User: The target is a type II toxin-antitoxin system toxin of the RelE family, from Shinella sp.
Target sequence: MKKVIYSKHVLKAFNQMPADDVRRIRSKFLQYASDPASMANNVKRLQGLEYYRLRVGDWRAIFREDGLIVDVIKVARRDTIYKGIPE
Starting nanobody, our binder: QVQLQESGGGLVQAGGSLRLSCAASGNTDDIRFTGWYRQAPGKERELVAGIVSDGSTVYADSVKGRFTISRDNAKNTVYLQMNSLKPEDTAVYYCAVYGEVPPDSLPPMIYWGQGTQVTVSS

The predicted pose of the binder on its target:
């Protein structure tokens, strides 16, 4: 089972979000880390990048994998998540 | 920017022990994760052990119970204690750190050491 870690930017974003949404996102990352196949419909690789996107309701989270680590880099609403990210 | 220096590799008989050190210098305050990776000839580099800034640890199944990662914050050094070594542990061992993630950019800064050879003879 992989370890989920969150960047400082993501933790700051969590502090500005509804608590229920934060709990759902954290829960979905734990589900992914335990059983990636169960999240196949919610996870998509970003085109041309070694990053993935997890969908939770209207929220999107960008993460990378490094063997034993799920490293969560960015969390935002679906309409803002791709700012500053190449297509 | 972070600079890493590995040490402690060498030749050891199966069943033996080694302790690897990863000393960090430069902008070390923003290190989020330190990992030990290994690469055997003809194989891809794999993460075998890591320590998160909050003190939690991860281990690959192949090394659990034999390898222990630890950190000395005063020395900015992460150690990998490798016990009960097997010939299949033979590899170049690298340390790497995850640096700060800027708010609007990808990817995170990842800094690598030069590597230290570990050879386990049967």
């Amino acid at each position: 089972m992989k370890k989920v870690i969150y960047s400082k930017h993501v933790l700051k974003a969590f502090n500005q979000m509804p608590a229920d949404d934060v709990r759902r996102i954290r829960s979905k990352f734990l589900q992914y880390a335990s059983d990636p196949a169960s999240m196949a419909n919610n996870v998509k690789r970003l085109q041309g990048l070694e990053y993935y996107r997890l969908r939770v309701g209207d929220w999107r989270a960008i993460f990378r994998e490094d063997g034993l680590i799920v490293d969560v880099i960015k969390v935002a609403r679906r309409d803002t998540i791709y700012k500053g990210i190449p297509e | 920017q972070v600079q890493l220096q590995e040490s402690g590799g060498g030749l050891v008989q199966a069943g033996g022990s080694l302790r690897l050190s990863c000393a960090a210098s430069g902008n070390t305050d923003d290190i989020r994760f330190t990992g030990w990776y290994r690469q055997a000839p003809g194989k891809e580099r794999e993460l075998v052990a890591g320590i998160v800034s909050d003190g939690s640890t991860v281990y690959a199944d192949s090394v659990k119970g034999r390898f222990t990662i630890s950190r000395d914050n005063a020395k900015n050094t992460v150690y990998l204690q490798m016990n009960s070594l097997k010939p299949e542990d033979t590899a170049v061992y690298y340390c790497a750190v995850y640096g700060e993630v800027p708010p609007d950019s990808l990817p995170p800064m990842i800094y690598w050491g030069q590597g230290t050879q570990v050879t386990v003879s049967s």
Every effect on binding discussed here, like every structure, is computed by a prediction model, not measured in a laboratory. Numbers simply count along each chain, not by an antibody scheme.
First, Val58→Ile + Asp104→Tyr. Val58, in the binder's CDR2, touches target Lys3, Leu68 and Ile69; Asp104, in CDR3, only grazes target Gly84. Judge the variant: does predicted binding to the target drop?

Expert: Yes, predicted binding drops, so the starting design remains the running best. Ile58 still touches target Lys3 and Leu68 but loses Ile69, while Tyr104 gets only a marginal hold on Lys83 and Gly84. Binder Phe33 does pick up target Ile5. A likely reason is that the bulkier Ile58 fits this spot less well than valine, though the two mutations can't be separated here.

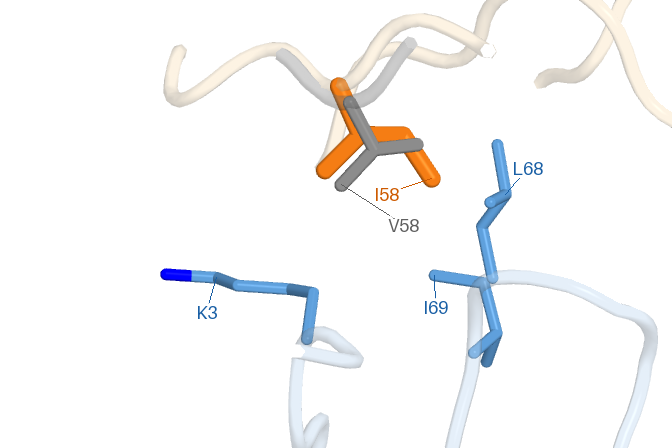
Val58→Ile, with the old side chain in gray, the new one in orange, and target residues Lys3, Leu68 and Ile69 in blue. The close-ups each come from a single predicted structure, whose polar contacts are dashed; the text goes by what most predictions agree on, which may be fewer bonds.

User: I'm planning to introduce Asp30→Leu + Tyr98→Lys. Asp30, in CDR1, has slight contact with target Lys8. Tyr98, in CDR3, does much more: it lies against target Ile5, Arg64, Asp66, Ile69 and Asp71, and hydrogen-bonds to Arg64 and Asp66. What happens to predicted binding?

Expert: It decreases, and the running best is unchanged. Lys98 forms a salt bridge with target Asp66, but its positive charge also sits near target Arg64, and the broad contact made by the tyrosine shrinks to Asp66 alone. Leu30 reaches nothing steadily. The lost contact probably outweighs the new salt bridge, but Leu30 may share the blame.

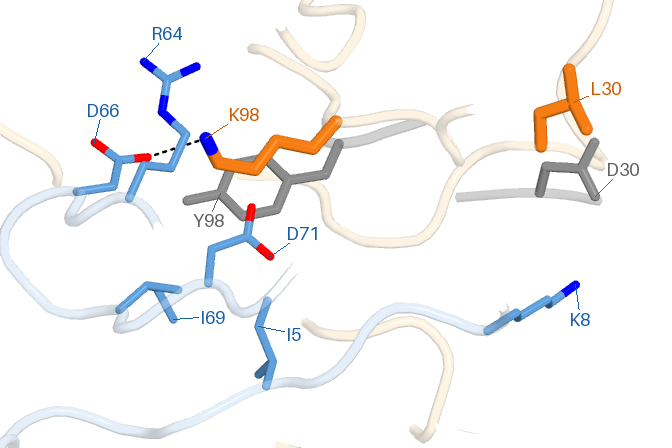
Tyr98→Lys and Asp30→Leu, with target residues Ile5, Lys8, Arg64, Asp66, Ile69 and Asp71.

User: Would Phe33→Lys + Asp104→Arg help or hurt the predicted interaction with the target? Phe33, in CDR1, rests on target Ile69, and Asp104 still only grazes Gly84.

Expert: Hurt, and by a large margin in the predictions. The model can't settle on a reliable placement for this complex, so there are no new contacts to interpret. One plausible reason is that a charged lysine is a poor replacement for an aromatic ring against greasy Ile69. Arg104 came along too, so its part is unknown. The running best stays.

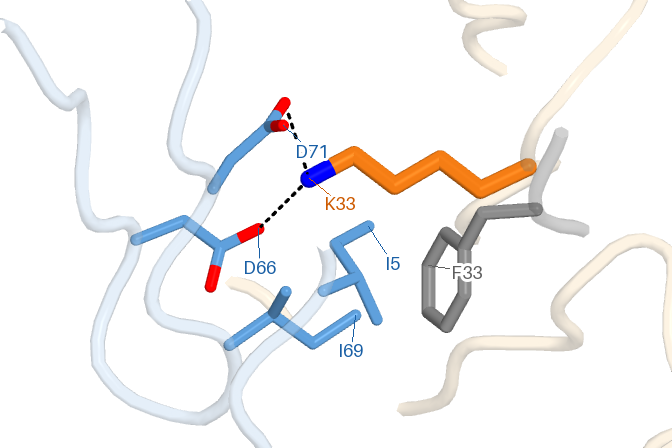
Phe33→Lys, with target residues Ile5, Asp66, Ile69 and Asp71.

User: Tell me what Tyr59→Phe + Pro108→Phe does to predicted affinity for the target. Tyr59, in CDR2, brushes target Leu68. Pro108, in CDR3, sits against target Tyr51 and Ile73.

Expert: It leaves predicted affinity about unchanged, so the mutations aren't carried forward. Phe59 brushes Leu68 just as the tyrosine did. Phe108 keeps Tyr51, adds a hydrogen bond to it through its own backbone, and trades Ile73 for Arg64. Meanwhile, binder Val101 lets go of target Ser7, and binder Pro107 of target Tyr51. The gains and losses may roughly cancel.

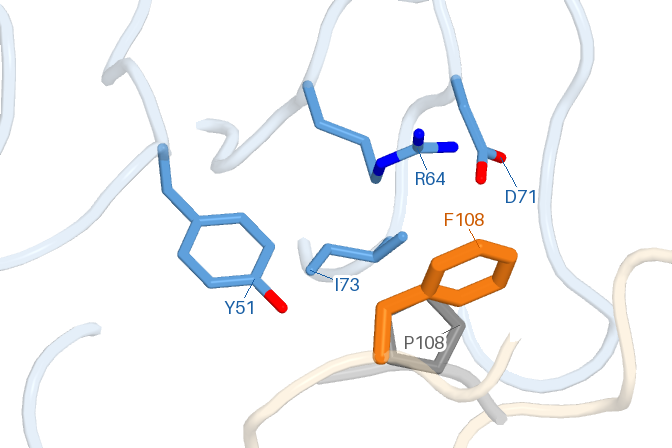
Pro108→Phe, with target residues Tyr51, Arg64, Asp71 and Ile73.

User: Next, Asp30→Ser + Leu106→Trp. Asp30 has that slight contact with target Lys8; Leu106, in CDR3, covers target Ile73 and Ile85. Is this variant predicted to be better, worse, or the same as the running best for binding the target?

Expert: Better, by a clear step in the predictions, so both mutations are carried forward. Trp106 spreads over target Leu49, Tyr51, Ile62, Ile73, Ile85 and Pro86. Ser30 makes no steady contact. Some things are lost, including the hydrogen bond from binder Tyr98 to target Arg64. A large aromatic side chain suits such a broad, mostly hydrophobic surface, which probably accounts for much of the gain, although Ser30 isn't ruled out.

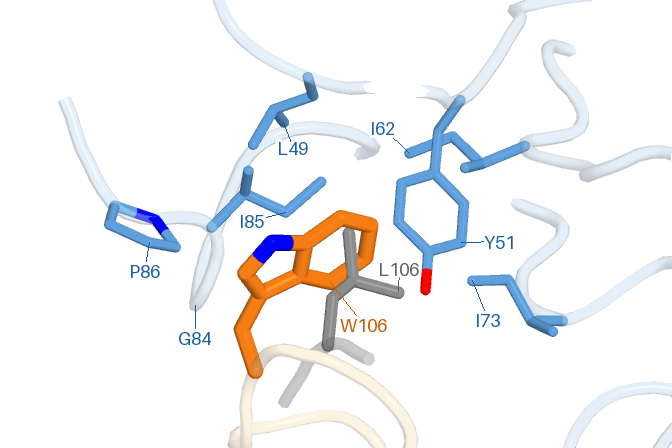
Leu106→Trp, with target residues Leu49, Tyr51, Ile62, Ile73, Gly84, Ile85 and Pro86.

User: With Ser30 and Trp106 in place, consider Val101→Gln + Ile110→Asp, both in CDR3. Val101 hydrogen-bonds to target His9 through its backbone, and Ile110 lies on target Arg64. Up, down, or flat: predicted binding after these mutations?

Expert: Up, clearly, in the predictions, and this variant becomes the running best. Gln101 keeps the backbone hydrogen bond to His9, which doesn't depend on the side chain. Asp110 forms a salt bridge with target Arg64, and binder Tyr98 now touches that arginine too. Pairing an acid with Arg64 is the likelier source of the gain, but the variant doesn't isolate it.

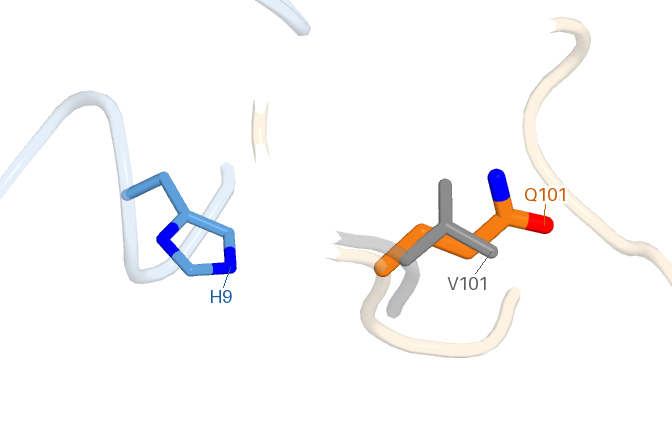
Val101→Gln, with target residue His9.

User: Now Tyr98→Lys again, this time with Pro107→Val. In the running best, Tyr98 contacts target Ile5, Arg64, Asp66, Ile69 and Asp71 and hydrogen-bonds to Asp66. Pro107, also in CDR3, skims target Tyr51. Judge the variant: does predicted binding drop?

Expert: No, predicted binding climbs clearly, and both mutations are carried forward. Lys98 contacts Asp66 and Ile69 and forms a salt bridge with Asp66, though it is still near Arg64. Val107 skims Tyr51 as the proline did. Elsewhere, binder Glu100 hydrogen-bonds to the backbone of target His9, and binder Gln101 to target Tyr51. Since Lys98 came with a loss earlier, its value may depend on its surroundings; the contacts don't settle why.

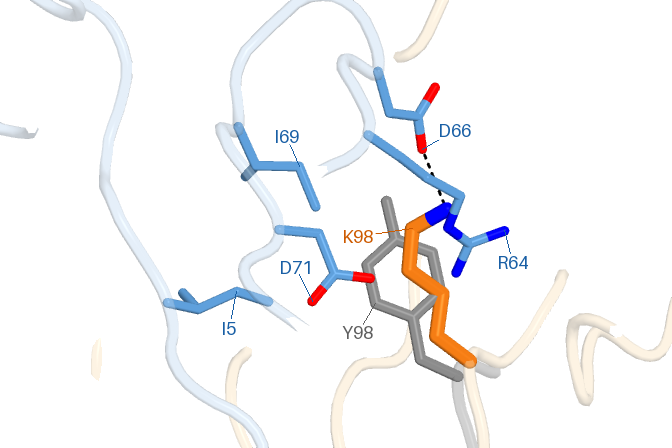
Tyr98→Lys, with target residues Ile5, Arg64, Asp66, Ile69 and Asp71.

User: I'm planning to introduce Asp104→Ala + Trp106→Leu. Asp104 now skims target Lys74 and Lys83. Trp106 covers target Leu46, Tyr51, Ile62, Lys74, Tyr82, Gly84, Ile85 and Pro86, with hydrogen bonds from its backbone to Tyr51 and from its side chain to the backbone of Lys83. What happens to predicted binding?

Expert: It decreases, and the running best stays. Leu106 keeps the backbone hydrogen bond to Tyr51 but covers only Tyr51, Ile73 and Ile85. Ala104 just skims Gly84. Binder Pro103 and Ser105 also lose their backbone hydrogen bonds to target Lys74. The smaller leucine probably leaves too much of the surface uncovered, with any effect of Ala104 unresolved.

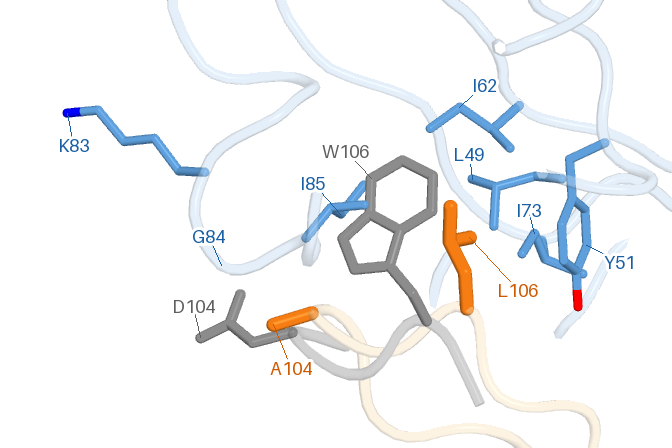
Trp106→Leu and Asp104→Ala, with target residues Leu49, Tyr51, Ile62, Ile73, Lys83, Gly84 and Ile85.

User: Would Arg32→Trp + Val58→Ile help or hurt the predicted interaction? Arg32, in CDR1, touches target Ser7 and forms a salt bridge with target Asp71, despite having Arg64 nearby. Val58 still holds Lys3, Leu68 and Ile69.

Expert: Hurt, and badly, according to the predictions; neither mutation is kept. Trp32 touches more of the target, namely Ile5, Tyr6, Ser7 and Asp71, and hydrogen-bonds to Asp71. Ile58 loses Ile69, as it did before. The likely cost is at Asp71, where a neutral tryptophan can't replace the arginine's opposite charge, but Ile58 may add to it.

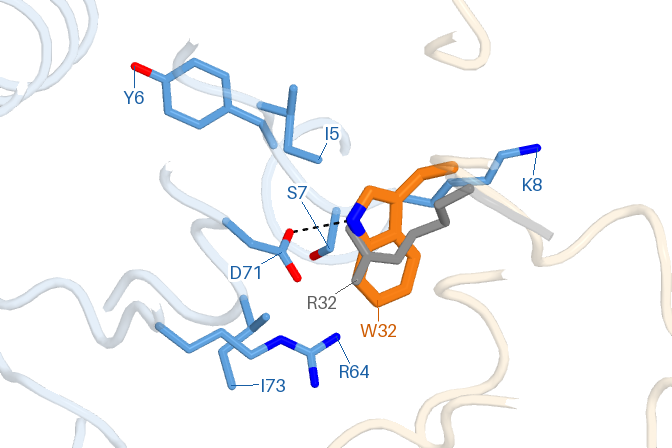
Arg32→Trp, with target residues Ile5, Tyr6, Ser7, Lys8, Arg64, Asp71 and Ile73.

User: Tell me what Pro103→Thr + Asp110→Leu does to predicted affinity. Pro103, in CDR3, rests on target His9 and hydrogen-bonds to Lys74 through its backbone. Asp110 holds the salt bridge with target Arg64.

Expert: It lowers predicted affinity, so the running best stands. Thr103 keeps both of the proline's contacts. Leu110 finds no steady partner, and the salt bridge with Arg64 is gone. Binder Glu100 also lets go of His9. Losing the acid opposite Arg64 is the more visible cause, though Thr103 can't be cleared.

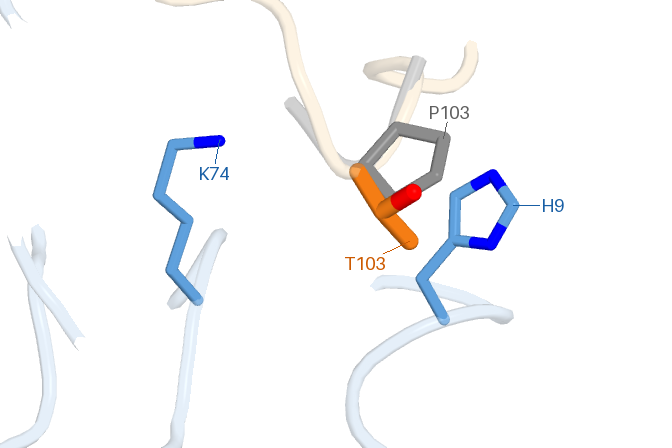
Pro103→Thr, with target residues His9 and Lys74.

User: What about Val58→Gln + Pro103→Ser? Val58 touches target Lys3, Leu68 and Ile69, and Pro103 has the contacts you just described. Is the variant predicted to be better, worse, or the same as the running best for binding the target?

Expert: Worse, in the predictions, and not carried forward. The Gln58 side chain gains hydrogen bonds to the backbone of target Met1 and Leu68, and binder Asp54 pairs with target Lys3. Yet Gln58 loses Ile69, and Ser103 only grazes His9, without the backbone hydrogen bond to Lys74. New polar contacts apparently don't make up for what the valine and proline provided together.

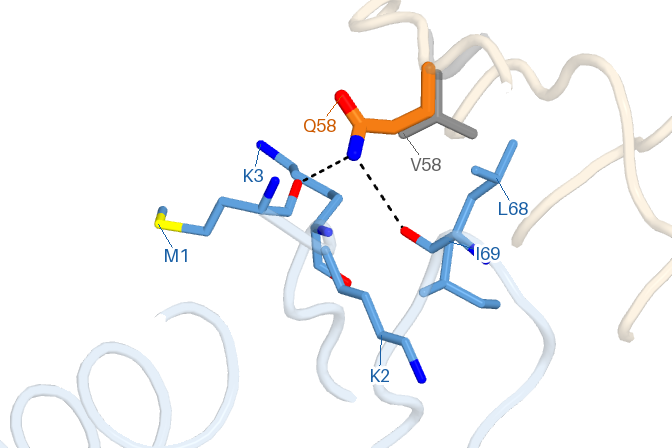
Val58→Gln, with target residues Met1, Lys2, Lys3, Leu68 and Ile69.

User: Up, down, or flat: predicted binding after Ser56→Asp + Glu100→Ile? Ser56, in CDR2, skims target Lys3. Glu100, in CDR3, sits against target Ser7, Lys8 and His9, and its side chain hydrogen-bonds to the backbone of Lys8 and His9.

Expert: Down, by a large margin in the predictions; the running best stays. Asp56 does form a salt bridge with Lys3, but Ile100 has no steady contact with the target. Isoleucine's side chain can't form hydrogen bonds, so losing those made by Glu100 is the probable reason.

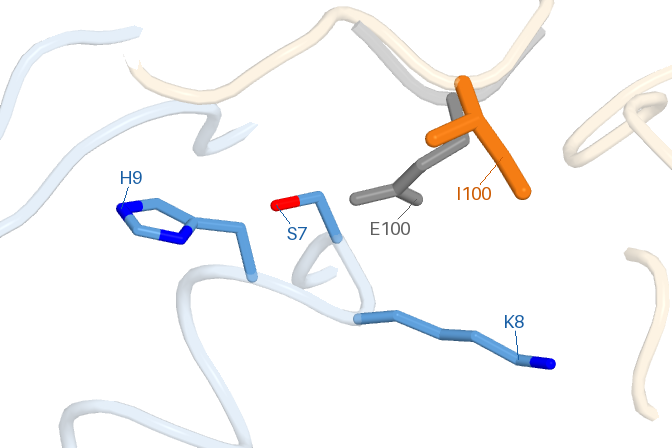
Glu100→Ile, with target residues Ser7, Lys8 and His9.

User: Try a polar replacement there: Glu100→Thr + Asp104→Gln. Glu100 has the same contacts as before, and Asp104 skims target Lys74 and Lys83. Judge the variant: does predicted binding drop?

Expert: Yes, it drops plainly in the predictions, and the running best is kept. Thr100 touches only Lys8 and loses both hydrogen bonds; Gln104 reaches nothing steadily. Binder Gln101 gains hydrogen bonds to target Ser7 and the backbone of Ile73 but gives up the one to Tyr51. Threonine is polar but shorter and uncharged, which may be why it can't stand in for glutamate.

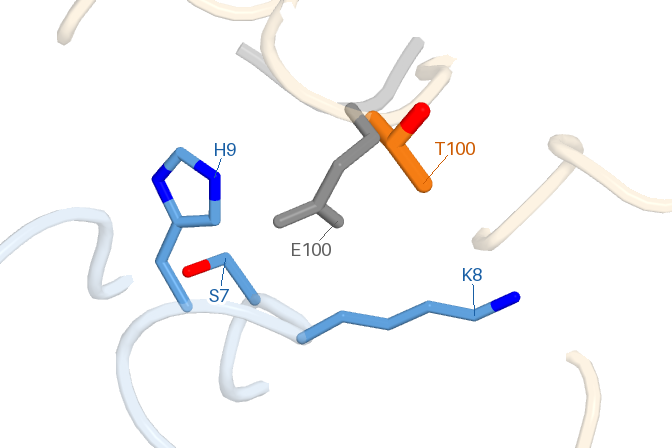
Glu100→Thr, with target residues Ser7, Lys8 and His9.

User: I'm planning to introduce Val52→Gly + Pro103→Arg. Val52, in CDR2, lies on target Lys3 and Ile5; Pro103 still rests on His9, with its backbone hydrogen bond to Lys74. What happens to predicted binding?

Expert: It decreases sharply, so neither mutation is kept. Both Gly52 and Arg103 end up without steady target contact, and binder Val58 loses Ile69. Glycine has no side chain to cover Ile5, and arginine brings positive charge to an area that already has Lys74. Either could be responsible.

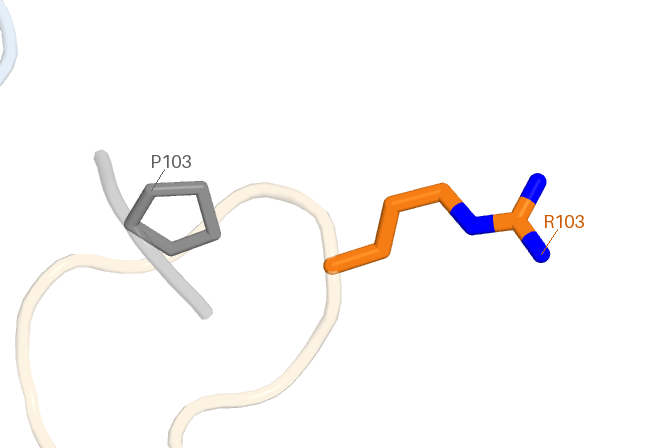
Pro103→Arg, with the old binder laid onto the new pose; no target residue is close enough to be drawn.

User: Would Lys98→Tyr + Glu100→Trp help or hurt the predicted interaction? Lys98 contacts target Asp66 and Ile69 and forms the salt bridge with Asp66. Glu100 has its contacts with Ser7, Lys8 and His9.

Expert: Hurt, by a large margin in the predictions, and the running best remains. The whole binding pose shifts. Tyr98 touches Arg64 and hydrogen-bonds to Asp71, while Trp100 lands on Ile73. The salt bridge to Asp66 and the glutamate's hydrogen bonds both disappear, a plausible reason for the loss, though the shift makes it hard to assign.

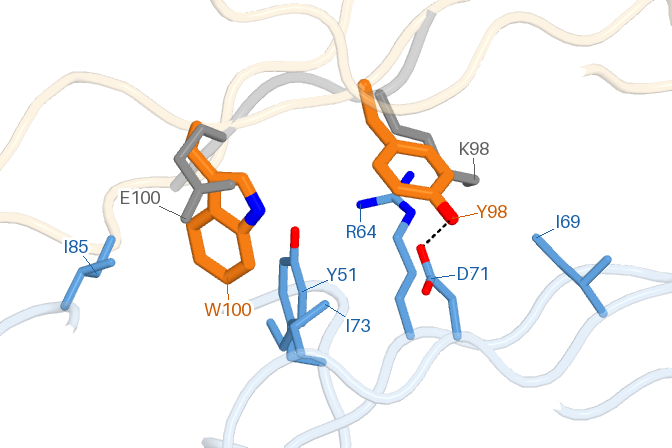
Glu100→Trp and Lys98→Tyr, with the old binder laid onto the new pose and target residues Tyr51, Arg64, Ile69, Asp71, Ile73 and Ile85.

User: Tell me what Gln101→Ile + Trp106→Ile does to predicted affinity. Gln101 hydrogen-bonds to target Tyr51, and Trp106 has the broad coverage you described.

Expert: It lowers predicted affinity a great deal, so the running best is unchanged. Ile101 touches Ile73 and hydrogen-bonds to His9 through its backbone. Ile106 keeps the backbone hydrogen bond to Tyr51 but covers only Tyr51, Ile62, Ile73 and Ile85. As with leucine, the smaller side chain probably covers too little, and losing the glutamine's hydrogen bond may add to the damage.

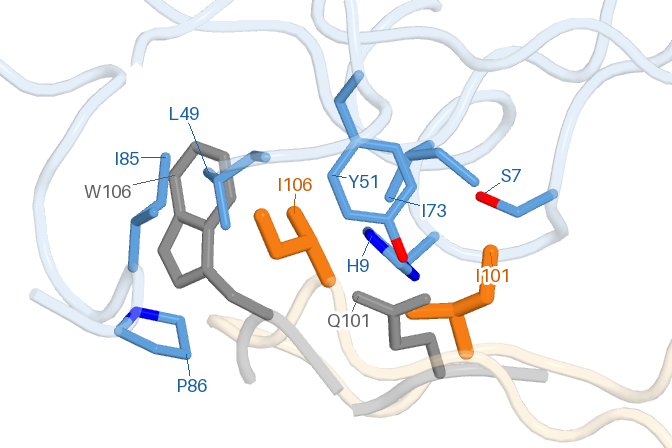
Trp106→Ile and Gln101→Ile, with target residues Ser7, His9, Leu49, Tyr51, Ile73, Ile85 and Pro86.

User: And Ser56→Asp + Tyr59→Arg? Ser56 skims target Lys3, and Tyr59 brushes Leu68. Is this variant predicted to be better, worse, or the same as the running best?

Expert: About the same, in the predictions, so it isn't carried forward. Asp56 forms its salt bridge with Lys3 again, and Arg59 still only brushes Leu68. An exposed salt bridge may simply add little here. The result also makes Asp56 a less likely culprit in the earlier variant with Ile100.

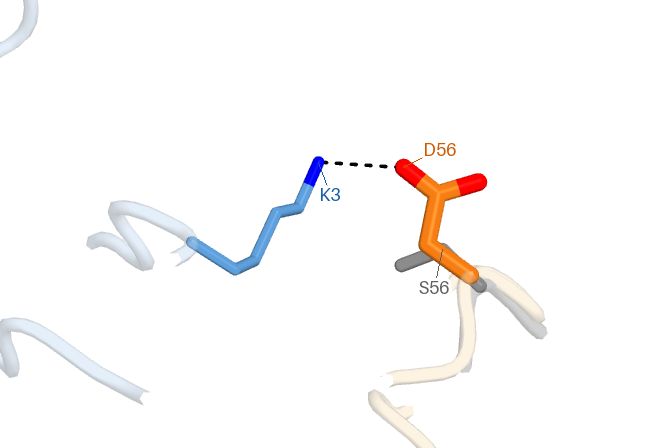
Ser56→Asp, with target residue Lys3.

User: Which design is the overall best, then?

Expert: The one carrying Asp30→Ser, Tyr98→Lys, Val101→Gln, Leu106→Trp, Pro107→Val and Ile110→Asp. It is predicted to bind far better than the starting nanobody, with a confidently modelled interface.
Final nanobody: QVQLQESGGGLVQAGGSLRLSCAASGNTDSIRFTGWYRQAPGKERELVAGIVSDGSTVYADSVKGRFTISRDNAKNTVYLQMNSLKPEDTAVYYCAVKGEQPPDSWVPMDYWGQGTQVTVSS

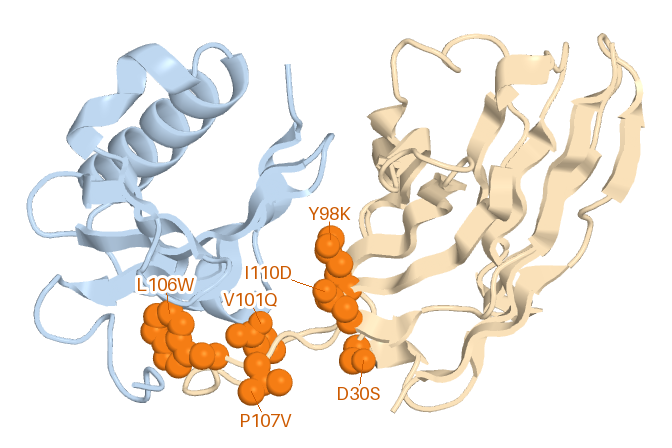
The whole final complex, with the target in pale blue, the binder in pale orange, and the side chains that differ from the start as orange spheres.

User: So what does this target want from a binder?

Expert: Above all, the predictions favor a large aromatic at binder position 106, spread over target Tyr51, Ile62, Ile85 and Pro86; leucine and isoleucine both come with losses. They also favor an aromatic at 33 against Ile5 and Ile69, and valines at 52 and 58. At 58, isoleucine and glutamine each lose Ile69.

Charge matters where it meets its opposite. The predictions favor arginine at 32 facing Asp71 and an acid at 110 facing Arg64. Lysine at 98 can pair with Asp66, but its record is mixed. Glutamate at 100 looks valuable for its hydrogen bonds to the backbone of Lys8 and His9: isoleucine, threonine and tryptophan all accompany losses. Proline at 103 is also best left alone, since threonine, serine and arginine all do. Glutamine at 101 seems to suit its place near Tyr51.

What to avoid is a lysine at 33, a smaller side chain at 106, or trading away Glu100. Extra contacts at the edge, such as a salt bridge from 56 to Lys3, aren't predicted to add much. Every variant here changes two residues at once, so these are leanings for each position, not proofs.